Antibody variants against a Rhodobacterales DUF6455 protein

The starting design is an antibody Fv that sits across a loop and the neighboring helices of its target, a DUF6455 domain-containing protein from Rhodobacterales.

Target sequence: MPALSPDTLTIDAFEERMRLRRRMFAQCGVSVAALHAAQDLDAAARRSVETCVSCDADGSCAAWLGAGQRGETPPRFCPNRDLIASLRADGRADMPVS

Starting design: VH: QVQLQESGPGLVKPSETLSLTCTVSGFSISSNDWHWVRQAPGKGLEWLGVIIKSGSANYNTPFTSRLTISVDTSKNQFSLKLSSVTAADTAVYYCAREDDNYFDHWGQGTLVTVSS VL: EIVLTQSPDFQSVTPKEKVTITCRASQSINKRLHWYQQKPDQSPKLLIKHASTLHSGIPSRFSGSGSGTDFTLTINSLEAEDAATYYCQQSFSGELTFGQGTKLEIK

All structures and outcomes here are computed predictions, and none has been tested experimentally. Numbering is sequential along each chain, not by an antibody scheme.

Heavy-chain D33 and E98 form salt bridges with target R76 and R81, although D33 also lies near the like-charged target D82. Heavy-chain V50 and light-chain L96 rest against target R76, while light-chain F92 covers target S60, A63, W64 and F77. Each trial alters the template, meaning the best design so far, and is judged against it.

1. Heavy-chain N58, in CDR-H2, rests against target T73. What does N58E do? It is predicted to be deleterious. The variant has no reliable pose, so the cause is uncertain, but a longer, charged side chain may fit poorly beside the threonine.

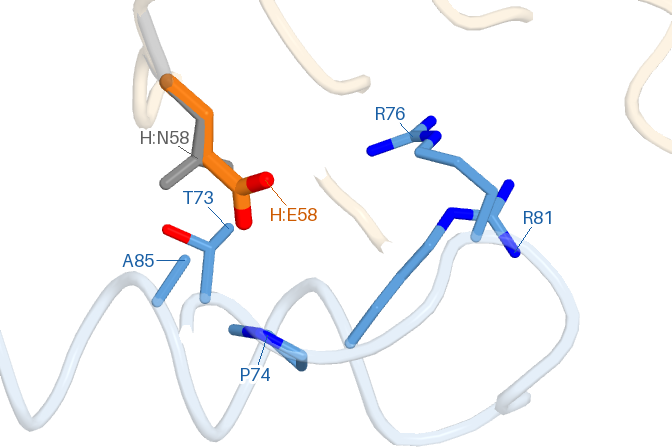
Heavy-chain N58E overlaid on the template's pose near target T73 and R76, with the old side chain gray, the new one orange and target residues blue. In every panel, a dashed line is a polar contact in that particular model; the discussion ignores those that don't recur across predictions.

2. Light-chain S91, in CDR-L3, only grazes target R76 and F77. How does S91R fare? The calculation disfavors it and cannot place the antibody with confidence. Arginine probably brings too much bulk, along with a positive charge next to target R76.

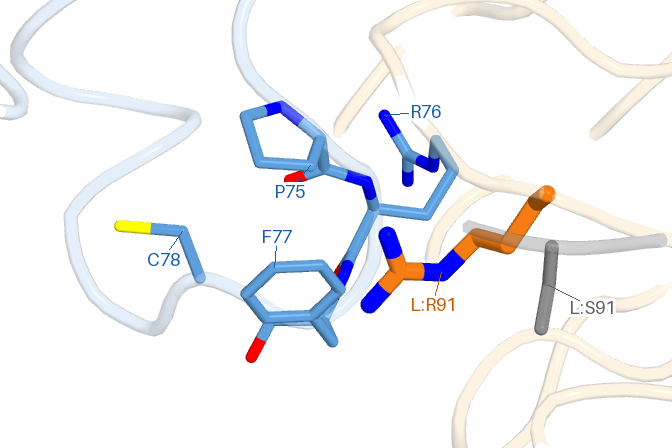
Light-chain S91R overlaid on the template's pose near target R76 and F77.

3. What follows from light-chain G94D, where the CDR-L3 glycine skims target T73, P74, P75 and R76? The substitution is disfavored, and no dependable pose emerges. The close approach of the loops may rely on glycine's small size or backbone freedom.

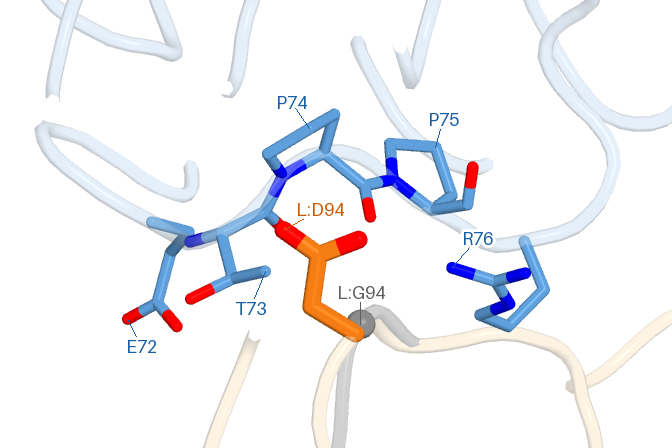
Light-chain G94D overlaid on the template's pose beside target E72 through R76.

4. Light-chain R32, in CDR-L1, hydrogen-bonds to target S60 and lies against target F77. What is the effect of R32Q? The predicted effect is deleterious, with the pose left uncertain. Glutamine may offer the aromatic ring less nonpolar surface than arginine's long stem does.

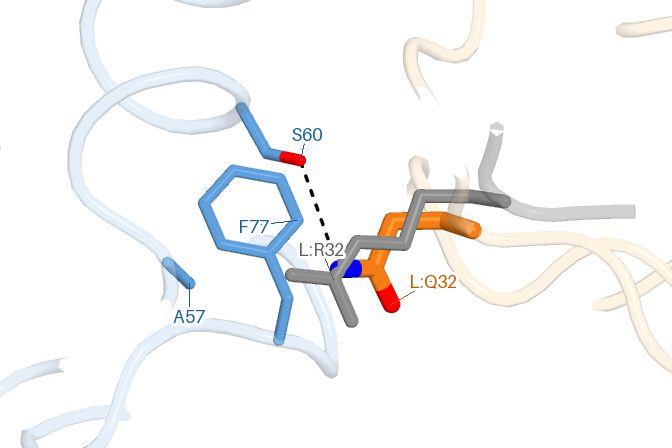
Light-chain R32Q with target A57, S60 and F77.

5. Heavy-chain N101, in CDR-H3, contacts target R76 and F77 and hydrogen-bonds to that arginine's backbone. How does N101F compare? It is disfavored by the calculation. No trustworthy pose shows why, but a phenyl ring may be too large for this spot and cannot make the hydrogen bond.

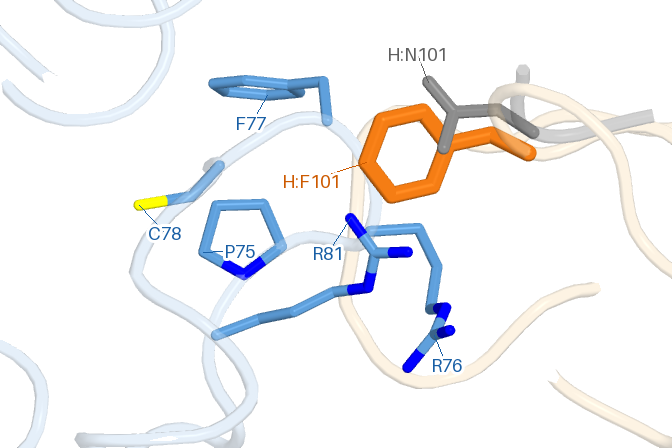
Heavy-chain N101F overlaid on the template's pose near target R76, F77 and R81.

6. Light-chain N30, in CDR-L1, hydrogen-bonds to target S60. What happens with N30D? It is predicted to be beneficial and enters the template. The aspartate sits against the serine and hydrogen-bonds to both its side chain and its backbone. A carboxylate is a strong acceptor, which likely suits the hydroxyl and backbone NH offered here.

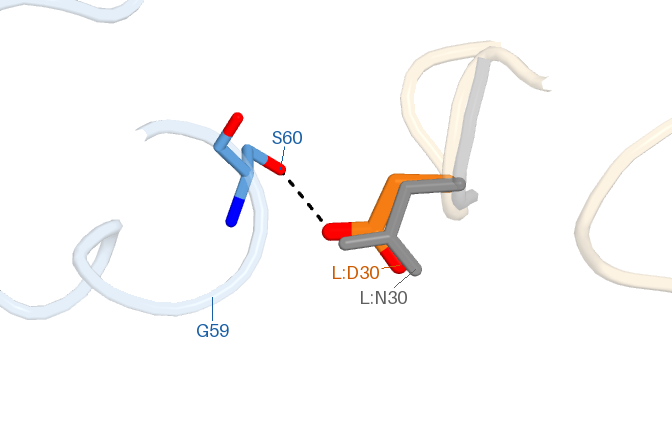
Light-chain N30D with target G59 and S60.

7. Heavy-chain I52, in CDR-H2, leans on target D82. Does I52V change anything? It is predicted to be neutral, so the template keeps isoleucine. Valine holds the same contact, suggesting that the shared β-branched shape matters more than isoleucine's extra carbon.

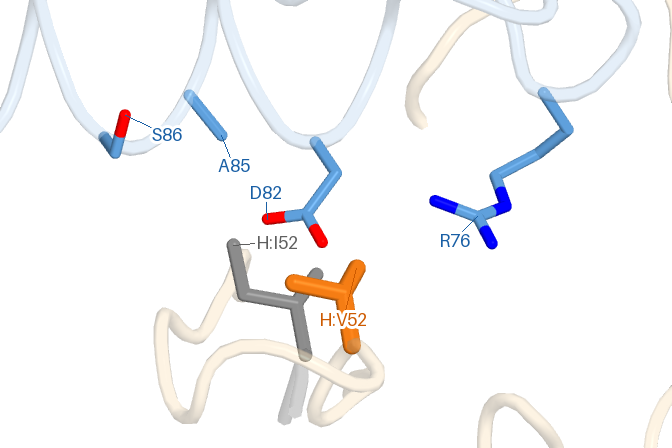
Heavy-chain I52V with target D82, A85 and S86.

8. Light-chain R32 still hydrogen-bonds to target S60 and touches target F77. What does R32I do? The calculation strongly favors it, and it is carried forward. Isoleucine nestles against both residues. Elsewhere, heavy-chain D100 gains a backbone hydrogen bond to target R81, while heavy-chain N101 loses its bond to the backbone of target R76. Taken with the glutamine result, this suggests that the position rewards nonpolar packing, though the shift in CDR-H3 contacts may contribute.

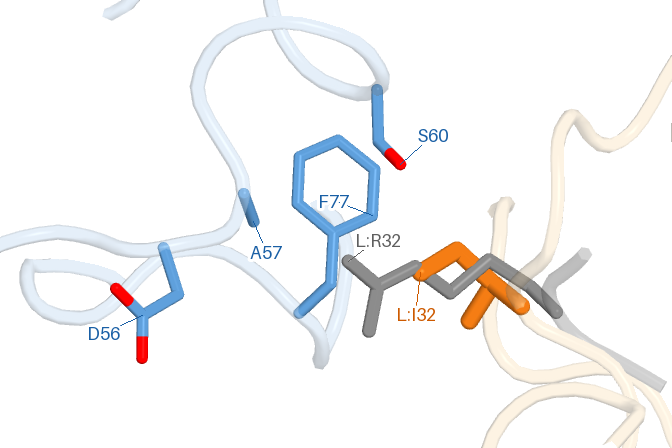
Light-chain R32I with target A57, S60 and F77.

9. Heavy-chain S56, in CDR-H2, scarcely reaches target A85, S86 and A89. How does S56L fare? The prediction is neutral, and the template stands. Leucine meets target S86 and A89, but heavy-chain D33 loses its salt bridge with target R81, so gain and loss may cancel.

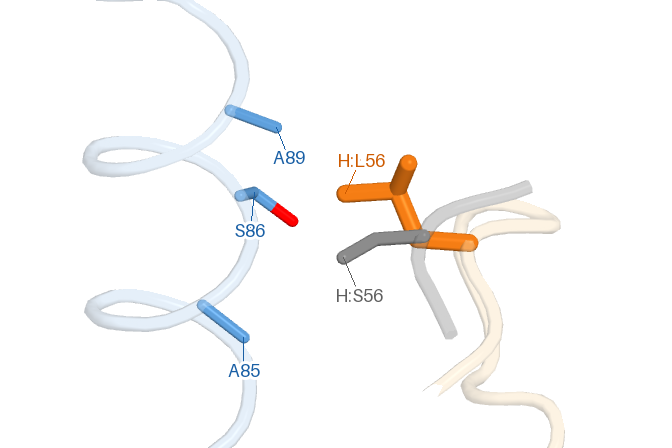
Heavy-chain S56L with target A85, S86 and A89.

10. Light-chain S91 now brushes target P75, R76 and F77. What comes of S91Y? It is predicted to be strongly deleterious, leaving no credible pose. Since uncharged tyrosine and charged arginine are both disfavored, limited room is the likeliest common cause.

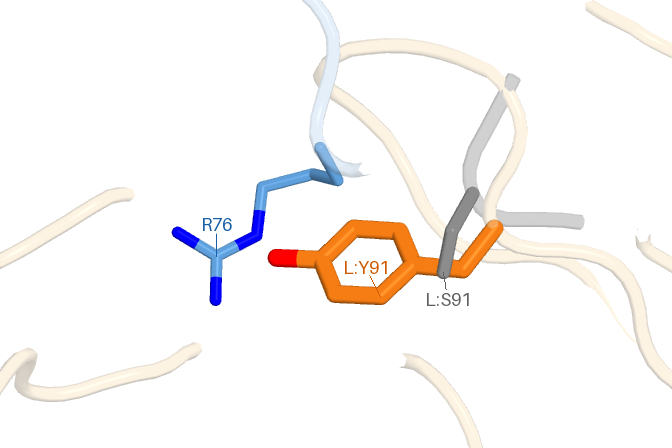
Light-chain S91Y with target R76.

11. Heavy-chain E98, in CDR-H3, forms salt bridges with target R76 and R81. What is the effect of E98N? The calculation disfavors it heavily and finds no convincing placement. Asparagine is shorter and uncharged, so it presumably cannot hold the arginines as glutamate does.

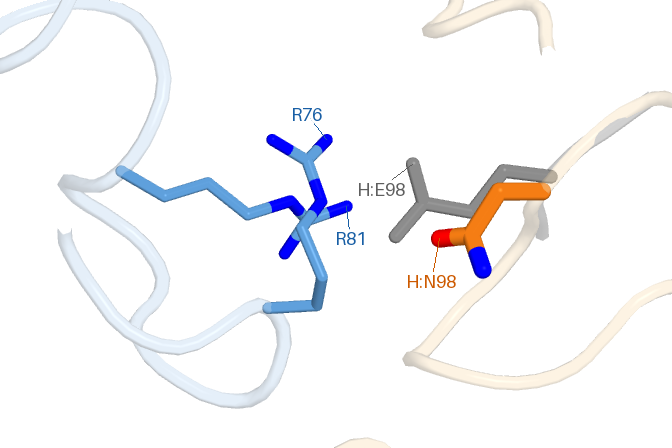
Heavy-chain E98N overlaid on the template's pose near target R76 and R81.

12. How does heavy-chain I52L compare, given that the isoleucine rests on target D82? It is strongly disfavored. Leucine keeps that contact, and light-chain S91 settles against target R76. However, heavy-chain S54 loses a hydrogen bond to target S86, heavy-chain D100 loses its backbone bond to target R81, and heavy-chain K53 comes near that like-charged arginine. Moving the side chain's branch point outward may shift the antibody enough to disturb these polar contacts.

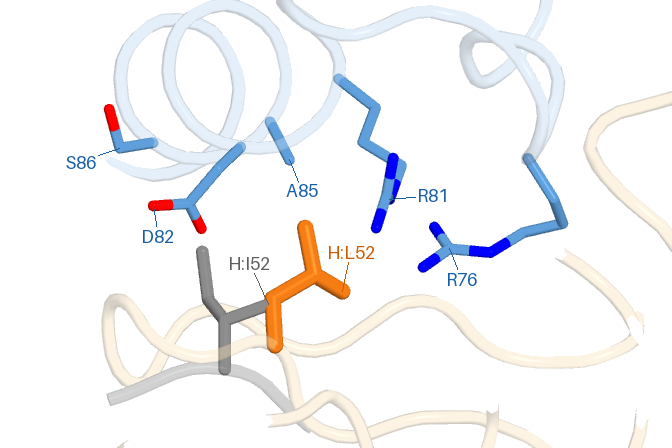
Heavy-chain I52L with target R81, D82 and S86.

13. Heavy-chain S56 remains in faint contact with target A85, S86 and A89. What does S56N do? It is predicted to be deleterious. Asparagine touches the same residues just as lightly, so the contacts do not explain the result.

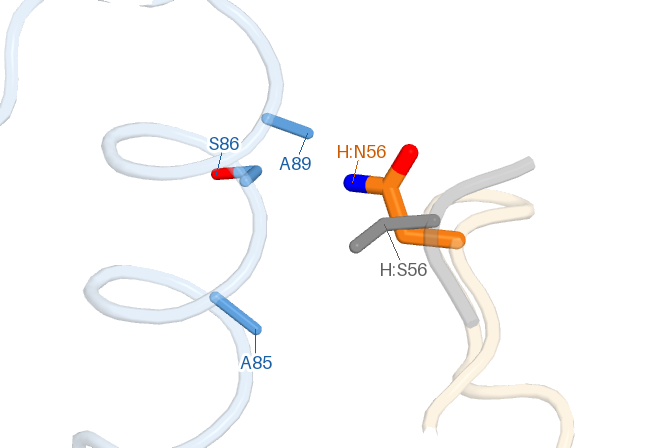
Heavy-chain S56N with target A85, S86 and A89.

14. What about heavy-chain S56V, replacing the same serine at the edge of target A85, S86 and A89? It is favored by the calculation and joins the template. Valine lies against both alanines. Its compact hydrocarbon probably matches their methyl groups without costing the salt bridge lost with leucine.

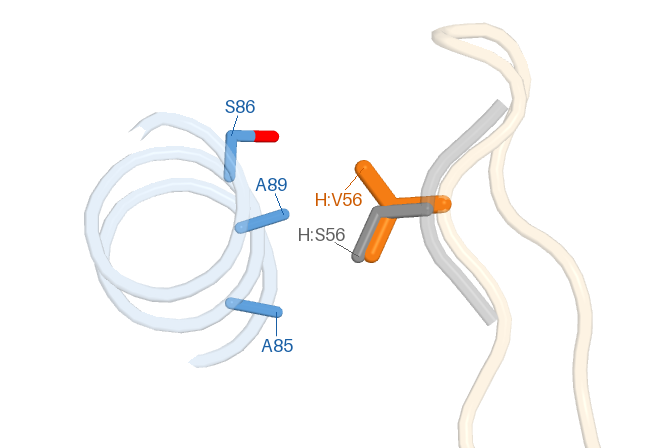
Heavy-chain S56V with target A85, S86 and A89.

15. Light-chain G94 now skims target T73, P74 and P75. How does G94D fare in this template? It is predicted to be strongly deleterious, again with no reliable pose. Its being disfavored in both backgrounds points to a local problem, perhaps crowding or backbone strain.

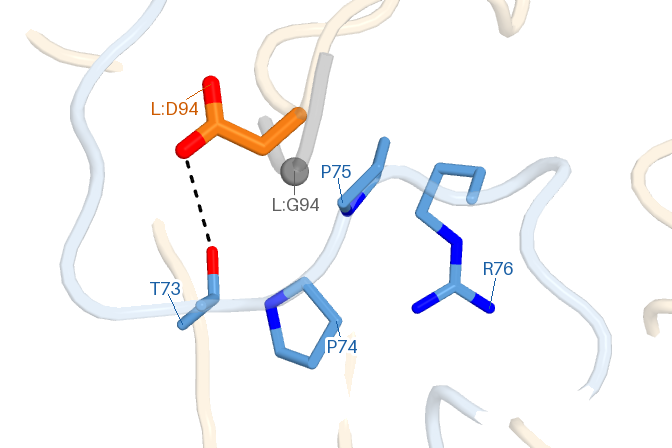
Light-chain G94D with target T73 through R76.

16. Heavy-chain E98 still pairs with target R76 and R81. What follows from E98D? The calculation strongly disfavors it, and the pose is uncertain. Aspartate keeps the charge but is as short as asparagine, which suggests that glutamate's reach is needed.

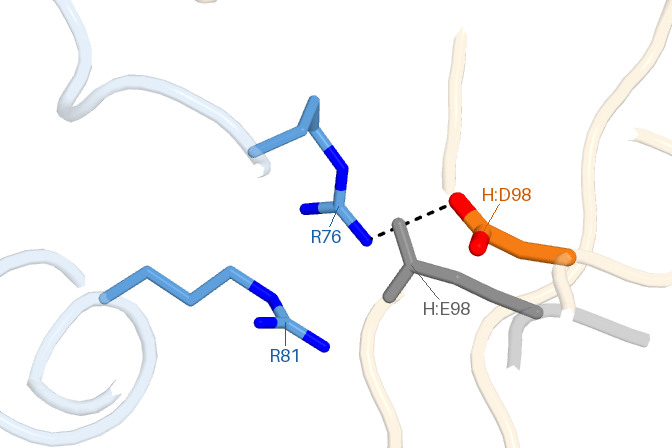
Heavy-chain E98D with target R76 and R81.

The best design overall combines light-chain N30D/R32I with heavy-chain S56V. It is strongly favored over the starting design, and its interface is predicted with moderate confidence.

Final design: VH: QVQLQESGPGLVKPSETLSLTCTVSGFSISSNDWHWVRQAPGKGLEWLGVIIKSGVANYNTPFTSRLTISVDTSKNQFSLKLSSVTAADTAVYYCAREDDNYFDHWGQGTLVTVSS VL: EIVLTQSPDFQSVTPKEKVTITCRASQSIDKILHWYQQKPDQSPKLLIKHASTLHSGIPSRFSGSGSGTDFTLTINSLEAEDAATYYCQQSFSGELTFGQGTKLEIK

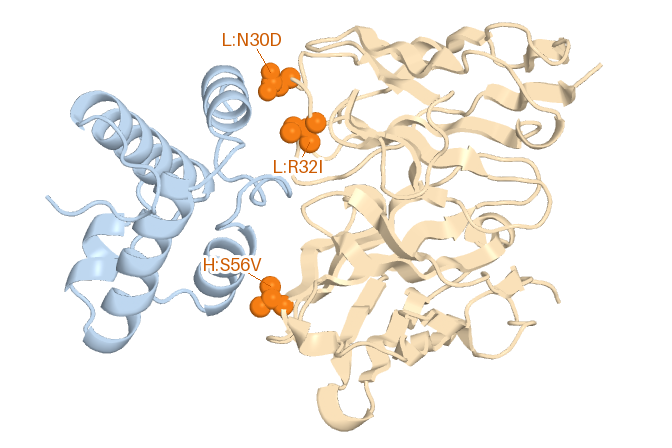
The whole final complex, with the target pale blue, the binder pale orange and the side chains that differ from the start as orange spheres.

Against this target, the predictions favor acidic partners for R76 and R81, supplied by heavy-chain D33 and a full-length glutamate at heavy-chain 98. Around target S60 and F77, they favor aspartate at light-chain 30 and nonpolar isoleucine at light-chain 32, alongside light-chain F92, which like heavy-chain D33 is never varied. Along the target helix from D82 to A89, they favor compact β-branched side chains: isoleucine or valine at heavy-chain 52 and valine at heavy-chain 56.

In the light chain, the predictions argue against bulk at 91, aspartate at 94 and glutamine at 32. In the heavy chain, they argue against leucine at 52, asparagine at 56, glutamate at 58, a shortened side chain at 98 and phenylalanine at 101.